# Fitting a minibinder to FAM72A

The starting design is a helical, 91-residue minibinder that lies against strands and loops of FAM72A from Lophotrochozoa.

Target: MPEKDVLPTFENKRVVELTCKFCGNVVCDRGMKAILLADAAVELYSTDLPPADSVALINASYQTEKCKCRIKDIACLGCGNVVGYTVVQPCRLCLESCNNGHFWMFLSQGVDAMDRVDHTGTSILLWGQLQLEEARLREKRSDFSLECCR

Starting binder: GRRFSRGSFRELVREIYERFRDNGFIFFFLRQIAGIVFTSRSEEEALRYLEFFGENFREELSREEMEQVVEFLEENPDFRFLLPAIRAALQ

Here is the predicted structure of the unmutated complex.
Amino acid sequence: MPEKDVLPTFENKRVVELTCKFCGNVVCDRGMKAILLADAAVELYSTDLPPADSVALINASYQTEKCKCRIKDIACLGCGNVVGYTVVQPCRLCLESCNNGHFWMFLSQGVDAMDRVDHTGTSILLWGQLQLEEARLREKRSDFSLECCR
Amino acid sequence: GRRFSRGSFRELVREIYERFRDNGFIFFFLRQIAGIVFTSRSEEEALRYLEFFGENFREELSREEMEQVVEFLEENPDFRFLLPAIRAALQ
């Protein structure tokens, strides 16, 4: 399947850094502004990688009111406040309708968002550029590491 | 470790979808694993994310579902580095 047919392109969406509104800790450095599928009036931020160093899953999983998805709340490790949720078991409709493939969500009332800039510091980083930007940073780090190991 | 191509990832997601369309939870779980592996910068980073993911999602899968997940991972060379950790977690 072509890239455009498998995942809707979000290449022009801005990459945001998310910080906890309650304590200021960074909770995610690869966020994307999104709209809740069940209610388009609800704005939130999603991400693709588990924010493993920044949050903990808390409480028992529960079913959402508007669909049969089961979710767990996520809390900021810096302060313990709930800042979002993750999907632990999507319902079939939501699984088939989830266009960006992100299952980690941050609530706009729990986080502040700031646009990230690219390696030059002059342009806002877009999701279409994120894989290249990550590779560029890895090459730079790897070069330094190889030199030191000798 | 060689990073996976983007074309390879999309083909893999399609394969998972076709194989597990009757069990959306297995598809969901494997898609998350695949996304982490393809997005992570190293096998060490991928294992760290998957340990976090596995610790927090393990109880959501039945034993039979987890066996199907392991079977799929065993069939794909790109995921074989995960198997020692996953098998240890199943004990």

The binder's second and third helices supply most contacts, laying aromatic side chains over a largely nonpolar surface, with salt bridges nearby. All structures and binding effects here come from computation, not experiment. Each mutant is compared with the template, the best design so far.

## Phe27Tyr, Tyr49Ile

Binder Phe27 touches target Leu95, while Tyr49 covers target Leu49, Pro50 and Ala52. What do tyrosine and isoleucine, respectively, do in their place?

Predicted binding is essentially unchanged, so the template stays. Only the Ala52 contact disappears, suggesting that position 49 can manage without a ring.

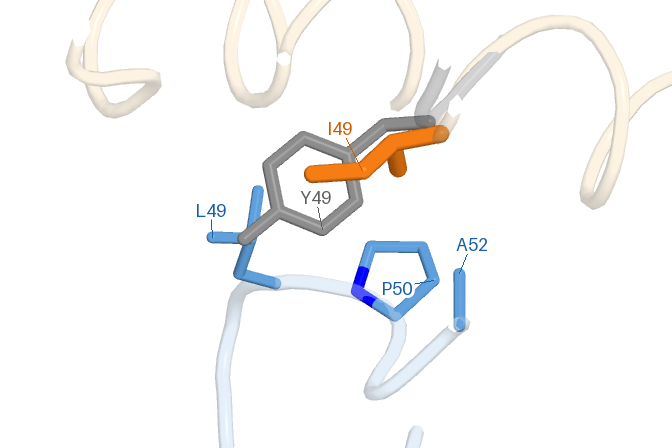
Tyr49Ile beside target Leu49, Pro50 and Ala52, with the old side chain gray, the new orange and the target blue. The close-ups each come from a single predicted structure, whose polar contacts are dashed; a bond that most other predictions lack is treated as absent in the text.

## Arg10Pro, Arg48Leu, Phe52Leu

Binder Arg10 and Arg48 pair with target Glu3 and Asp53; Phe52 nestles among target Pro50, Ala52, Leu57 and Trp104. How does proline at 10 fare with leucine at 48 and 52?

The mutant underperforms in silico and cannot be docked reliably. Lost charges, a smaller hydrophobic group and a helix-disrupting proline could all contribute.

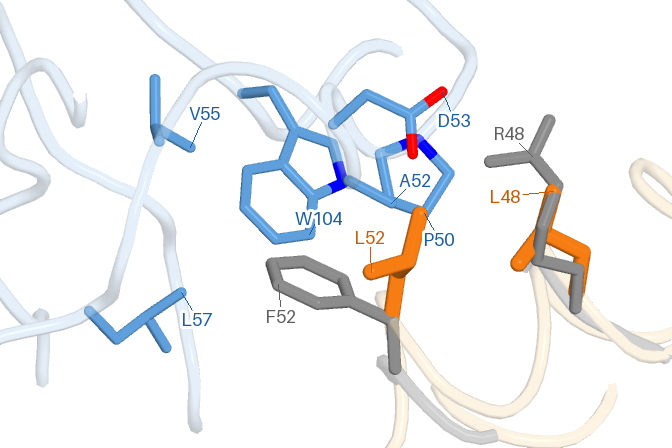
Phe52Leu and Arg48Leu on the earlier pose, near target Pro50, Asp53 and Trp104.

## Arg3Tyr, Arg6Tyr, Phe52Tyr

Binder Arg3 lies near like-charged target Arg138, and Arg6 grazes target Gln131. What if tyrosine replaces both, along with the nestled Phe52?

This is predicted to weaken binding, and the placement becomes uncertain. A hydroxyl may suit Phe52's nonpolar surroundings poorly, though the other mutations could be responsible.

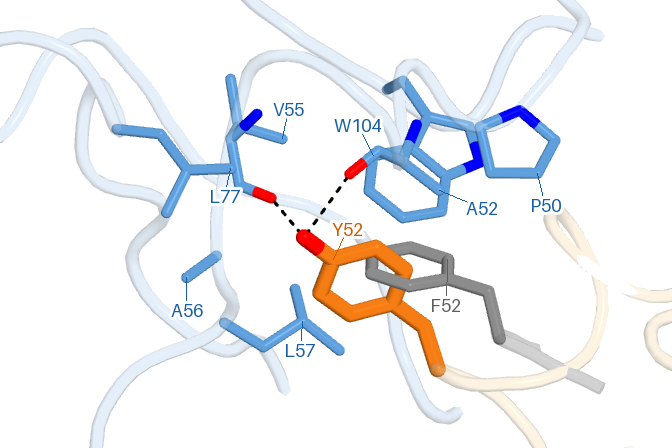
Phe52Tyr among target Pro50, Leu57 and Trp104.

## Arg21Gln, Phe27Val, Glu60Asp

Binder Arg21 makes a backbone hydrogen bond with target Arg92, while Phe27 and Glu60 meet target Leu95 and Val88. What follows from glutamine, valine and aspartate, respectively?

Predicted binding holds level, and the template remains. No new residue keeps a lasting contact, but the binder shifts, perhaps compensating as its Arg31 reaches target Phe103 and its Gln32 hydrogen-bonds to target Trp104.

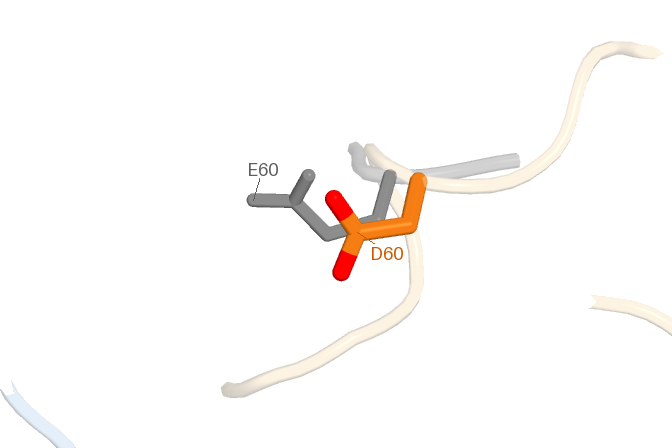
Glu60Asp with the old binder laid onto the new pose, and no target residue near enough to draw.

## Gly1Ser, Tyr49Gln, Phe52Leu

Binder Gly1 has no regular partner, whereas Tyr49 and Phe52 share target Pro50 and Ala52. Can serine, glutamine and leucine stand in for them?

The mutant is expected to be a much weaker binder, with no dependable placement. Removing both neighboring rings plausibly leaves this loop poorly covered.

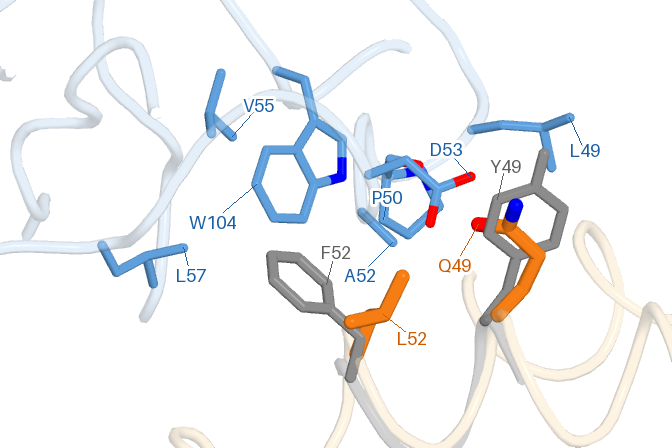
Phe52Leu and Tyr49Gln on the earlier pose, near target Leu49, Pro50 and Trp104.

## Arg31Leu, Glu60His

Binder Arg31 brushes target Leu7, Gly101 and Phe103, and Glu60 rests against target Val88. What about leucine in place of Arg31 and histidine in place of Glu60?

The pair is predicted to diminish binding and leaves the pose unresolved. The modest original contacts do not explain why.

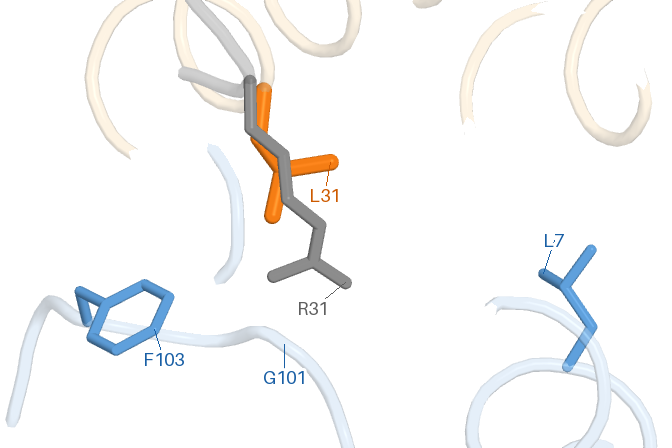
Arg31Leu near target Leu7, Gly101 and Phe103.

## Arg3Gly, Glu60Asp

Binder Arg3 sits near target Arg138, and Glu60 against target Val88. What happens with glycine in place of Arg3 and aspartate in place of Glu60?

The mutant performs like the template in silico and is set aside. Asp60 keeps Val88 and pairs with target Lys72, and backbone hydrogen bonds appear, yet these bring no net advantage.

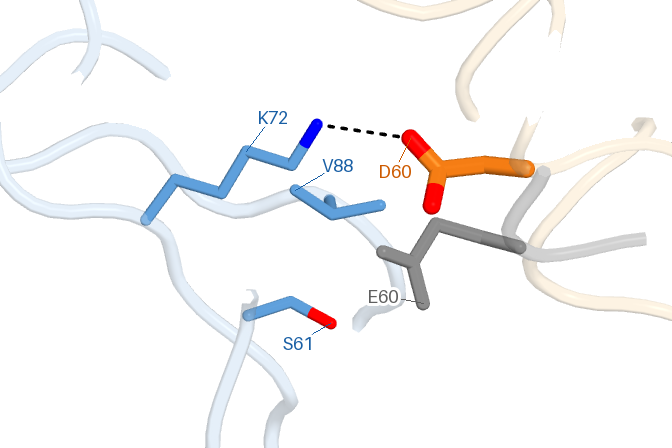
Glu60Asp beside target Ser61, Lys72 and Val88.

## Tyr49Pro, Phe57Pro

Binder Tyr49 covers the target's Pro50 loop, and Phe57 contacts target Val88 and Trp104. How does proline behave at both positions?

It is predicted to weaken binding sharply, and no credible pose emerges. Proline lacks the backbone hydrogen-bond donor a helix needs, so the third helix probably distorts while also losing its packing.

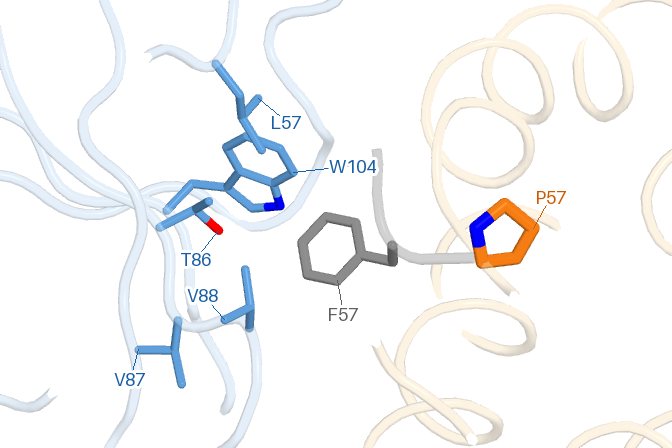
Phe57Pro on the earlier pose, near target Leu57, Val88 and Trp104.

## Phe28Val, Val37Ala

Binder Phe28 presses against target Val87, Pro90, Leu95 and Phe103; Val37 has no lasting partner. What comes of valine in place of Phe28 and alanine in place of Val37?

The mutations are predicted to boost binding greatly, and this mutant becomes the template. Val28 meets target Val88, Pro90 and Phe103, and a shifted pose brings binder Tyr17 onto target Leu95, Glu96 and Asn99. The smaller valine may let the helix settle differently, although Ala37, still without a partner, could help indirectly.

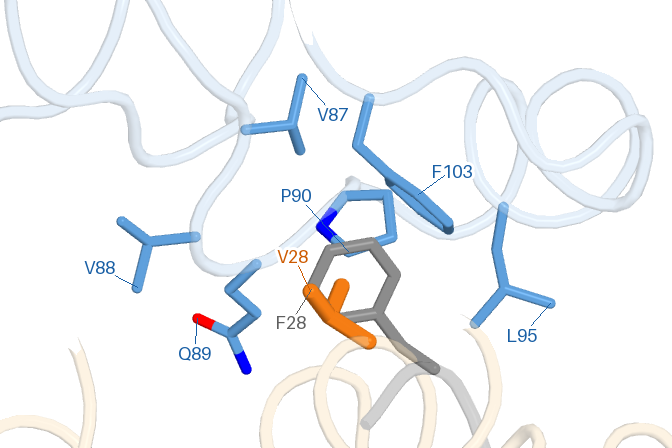
Phe28Val near target Val88, Pro90, Leu95 and Phe103.

## Gly24Ile, Tyr49Gln

Binder Gly24 skims target Val88, Gln89 and Pro90, while Tyr49 still spans target Leu49, Pro50 and Ala52. What do isoleucine and glutamine, respectively, change?

The mutant badly underperforms in silico. Ile24 reaches target Pro90 and Leu95, Gln49 retains only target Leu49, and the binder moves, detaching its Tyr17. Bulk at 24 may wedge the surfaces apart.

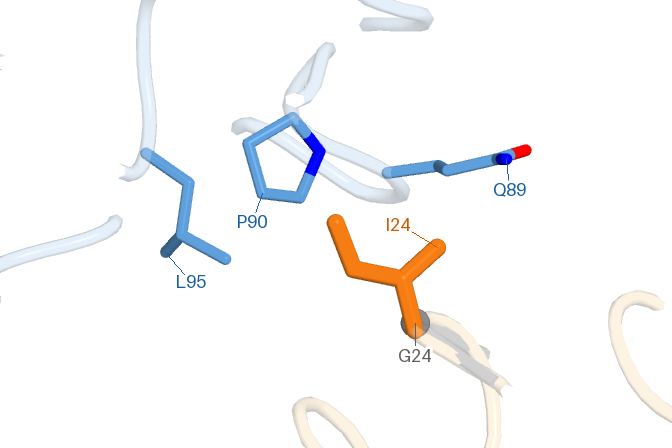
Gly24Ile near target Gln89, Pro90 and Leu95, with the old binder laid onto the new pose.

## Phe25Arg, Phe52Leu, Glu60Asp

Binder Phe25 lies against target Arg70, Val88 and Gln89, Phe52 beside target Trp104, and Glu60 bonds with target Ser61 and Lys72. How do arginine, leucine and aspartate compare, respectively?

A far weaker binder is expected. In a shifted pose, Arg25 holds only Gln89, adding a hydrogen bond, and Asp60 hardly reaches its partners. Leu52 still touches Trp104 but may fill the space less well, while Arg70 might repel the new arginine.

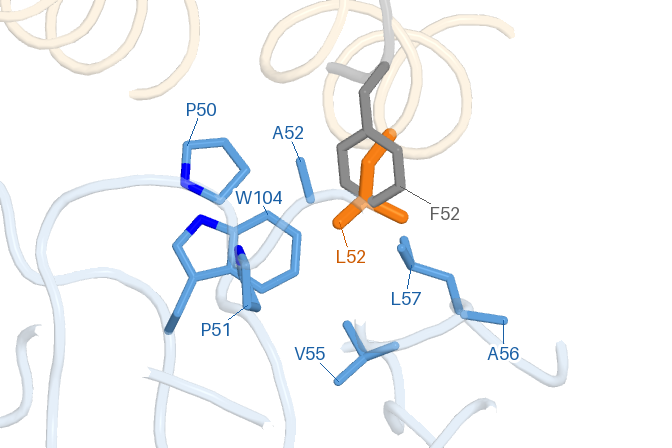
Phe52Leu among target Pro50, Pro51, Leu57 and Trp104.

## Glu55Arg, Glu60Asp

Binder Glu55 has no consistent partner; Glu60 engages target Ser61, Lys72 and Val88. What if arginine replaces Glu55 and aspartate replaces Glu60?

Predicted binding is about the same, and the template stands. Arg55 stays free and Asp60 preserves Glu60's contacts, so either acid apparently serves.

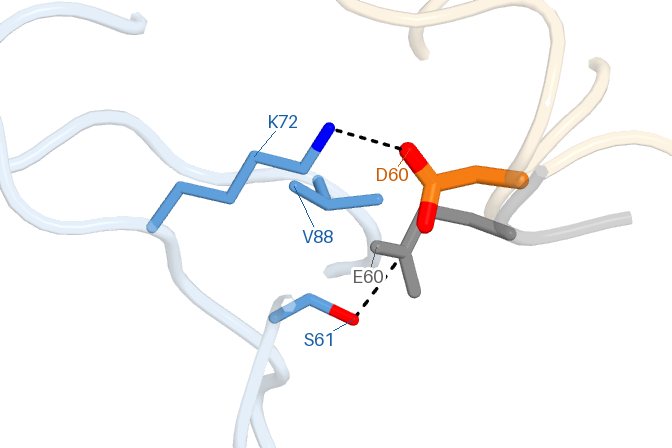
Glu60Asp with target Ser61, Lys72 and Val88.

## Phe27Tyr, Gln32Thr

Binder Phe27 now touches target Leu95, Asn99 and Phe103, the last shared with Gln32. What results from tyrosine in place of Phe27 and threonine in place of Gln32?

The combination is predicted to diminish binding. Thr32 switches to target Pro50, Tyr27 loses Asn99, and binder Tyr17 leaves target Glu96 and Asn99. The hydroxyl at 27, tolerated earlier, may fit this newer pose less well.

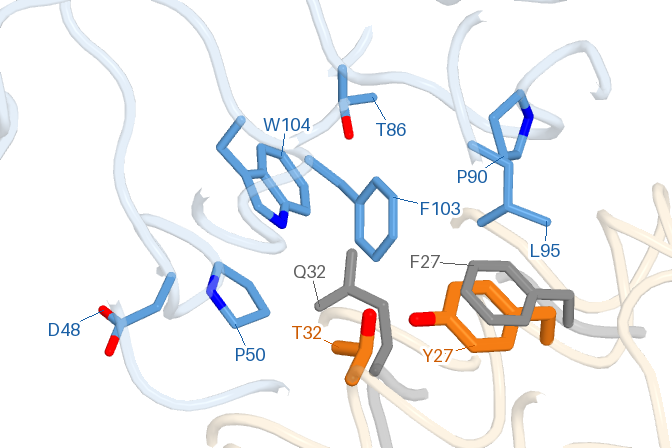
Phe27Tyr and Gln32Thr near target Pro50, Leu95 and Phe103.

## Tyr17Glu, Gln32Thr

Binder Tyr17 leans on target Leu95, Glu96 and Asn99, and Gln32 on target Phe103. How does glutamate at 17 fare with threonine at 32?

This mutant is expected to be a much weaker binder. Thr32 again meets target Pro50, while Glu17 finds no partner. An acid likely cannot replace the ring's packing and may be repelled by Glu96.

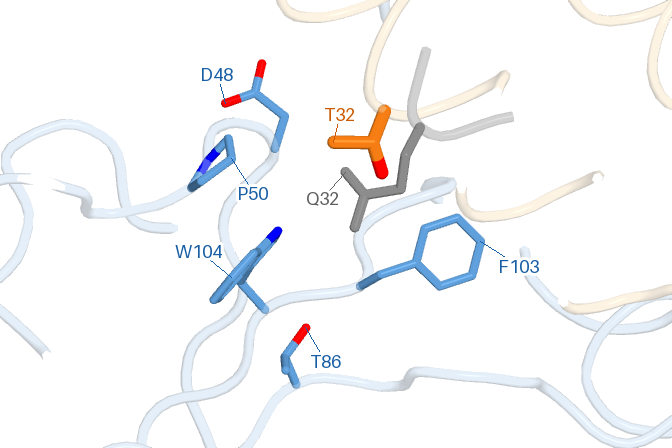
Gln32Thr near target Pro50, Phe103 and Trp104.

## Arg2Val, Phe25Tyr, Phe27Leu

Binder Arg2 has no regular contact, while Phe25 and Phe27 adjoin target Val88 and Phe103, among others. What do valine, tyrosine and leucine do, respectively?

They are predicted to weaken binding. Tyr25 hydrogen-bonds to target Arg70, but Leu27 keeps only target Leu95, and the shifted binder's Tyr17 loses target Glu96 and Asn99. The lost packing may outweigh the new bond.

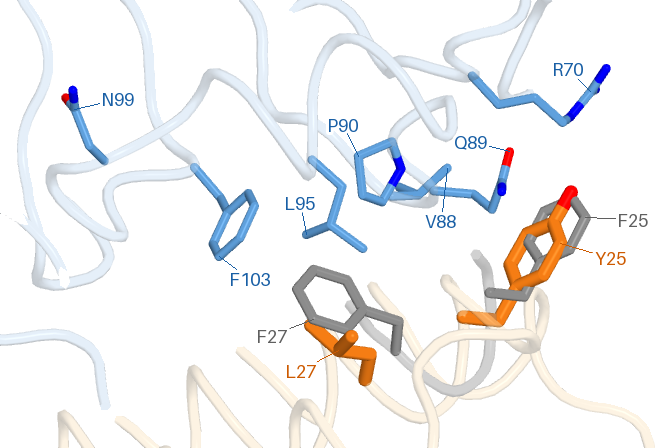
Phe25Tyr and Phe27Leu near target Arg70, Val88, Leu95 and Phe103.

## Gln32Thr, Thr39Asn, Tyr49Gln

Binder Gln32 touches target Phe103, Thr39 meets target Leu49, and Tyr49 spans target Leu49, Pro50 and Ala52. What happens with threonine, asparagine and glutamine, respectively?

The mutant outperforms in silico and becomes the template. Thr32 contacts target Pro50, and Asn39 and Gln49 touch target Leu49. Binder Arg31 hydrogen-bonds to target Asn100's backbone, and binder Arg41 pairs with target Asp29. Thr32 and Gln49 also appear in poorer mutants, so their effect may depend on context; no single mutation can be credited.

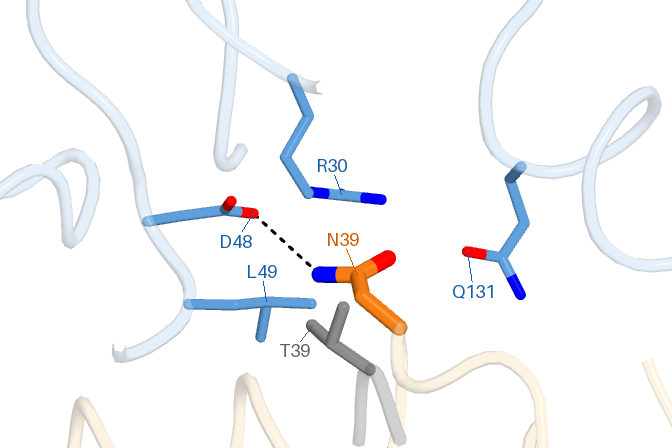
Thr39Asn near target Arg30, Asp48, Leu49 and Gln131.

## What FAM72A asks of a binder

This last mutant is the best overall, with a confidently modelled interface and much stronger predicted binding than the start. It carries Phe28Val, Gln32Thr, Val37Ala, Thr39Asn and Tyr49Gln.

Final binder: GRRFSRGSFRELVREIYERFRDNGFIFVFLRTIAGIAFNSRSEEEALRQLEFFGENFREELSREEMEQVVEFLEENPDFRFLLPAIRAALQ

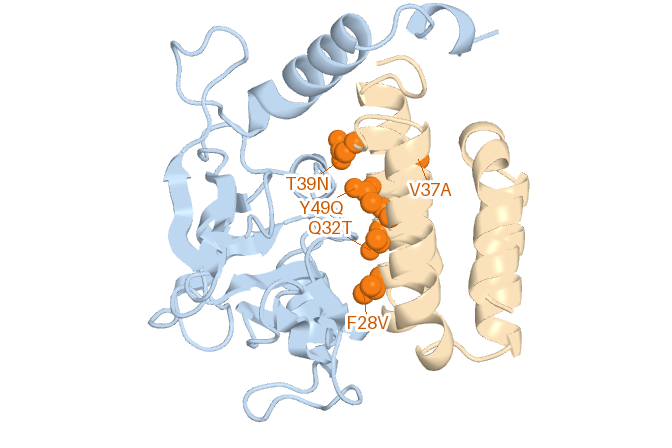
The final complex, with the target pale blue, the binder pale orange and mutated side chains as orange spheres.

The predictions favor binder phenylalanines at 52 and 57 over target Leu57 and Trp104, and at 25 against target Val88. Binder Tyr17 and Phe27 cover target Leu95 and Asn99, apparently helped by compact residues at 24 and 28. Around target Leu49 and Pro50, the binder's polar Thr32, Asn39 and Gln49 work in combination. Complementary charges complete the interface: binder Arg41 and Arg48 face target Asp29 and Asp53, and an acid at 60 faces target Lys72.

Although these mutations are never tested singly, the predictions argue against helical prolines, bulk at 24, charged replacements at 17 or 25, and swapping out Phe52.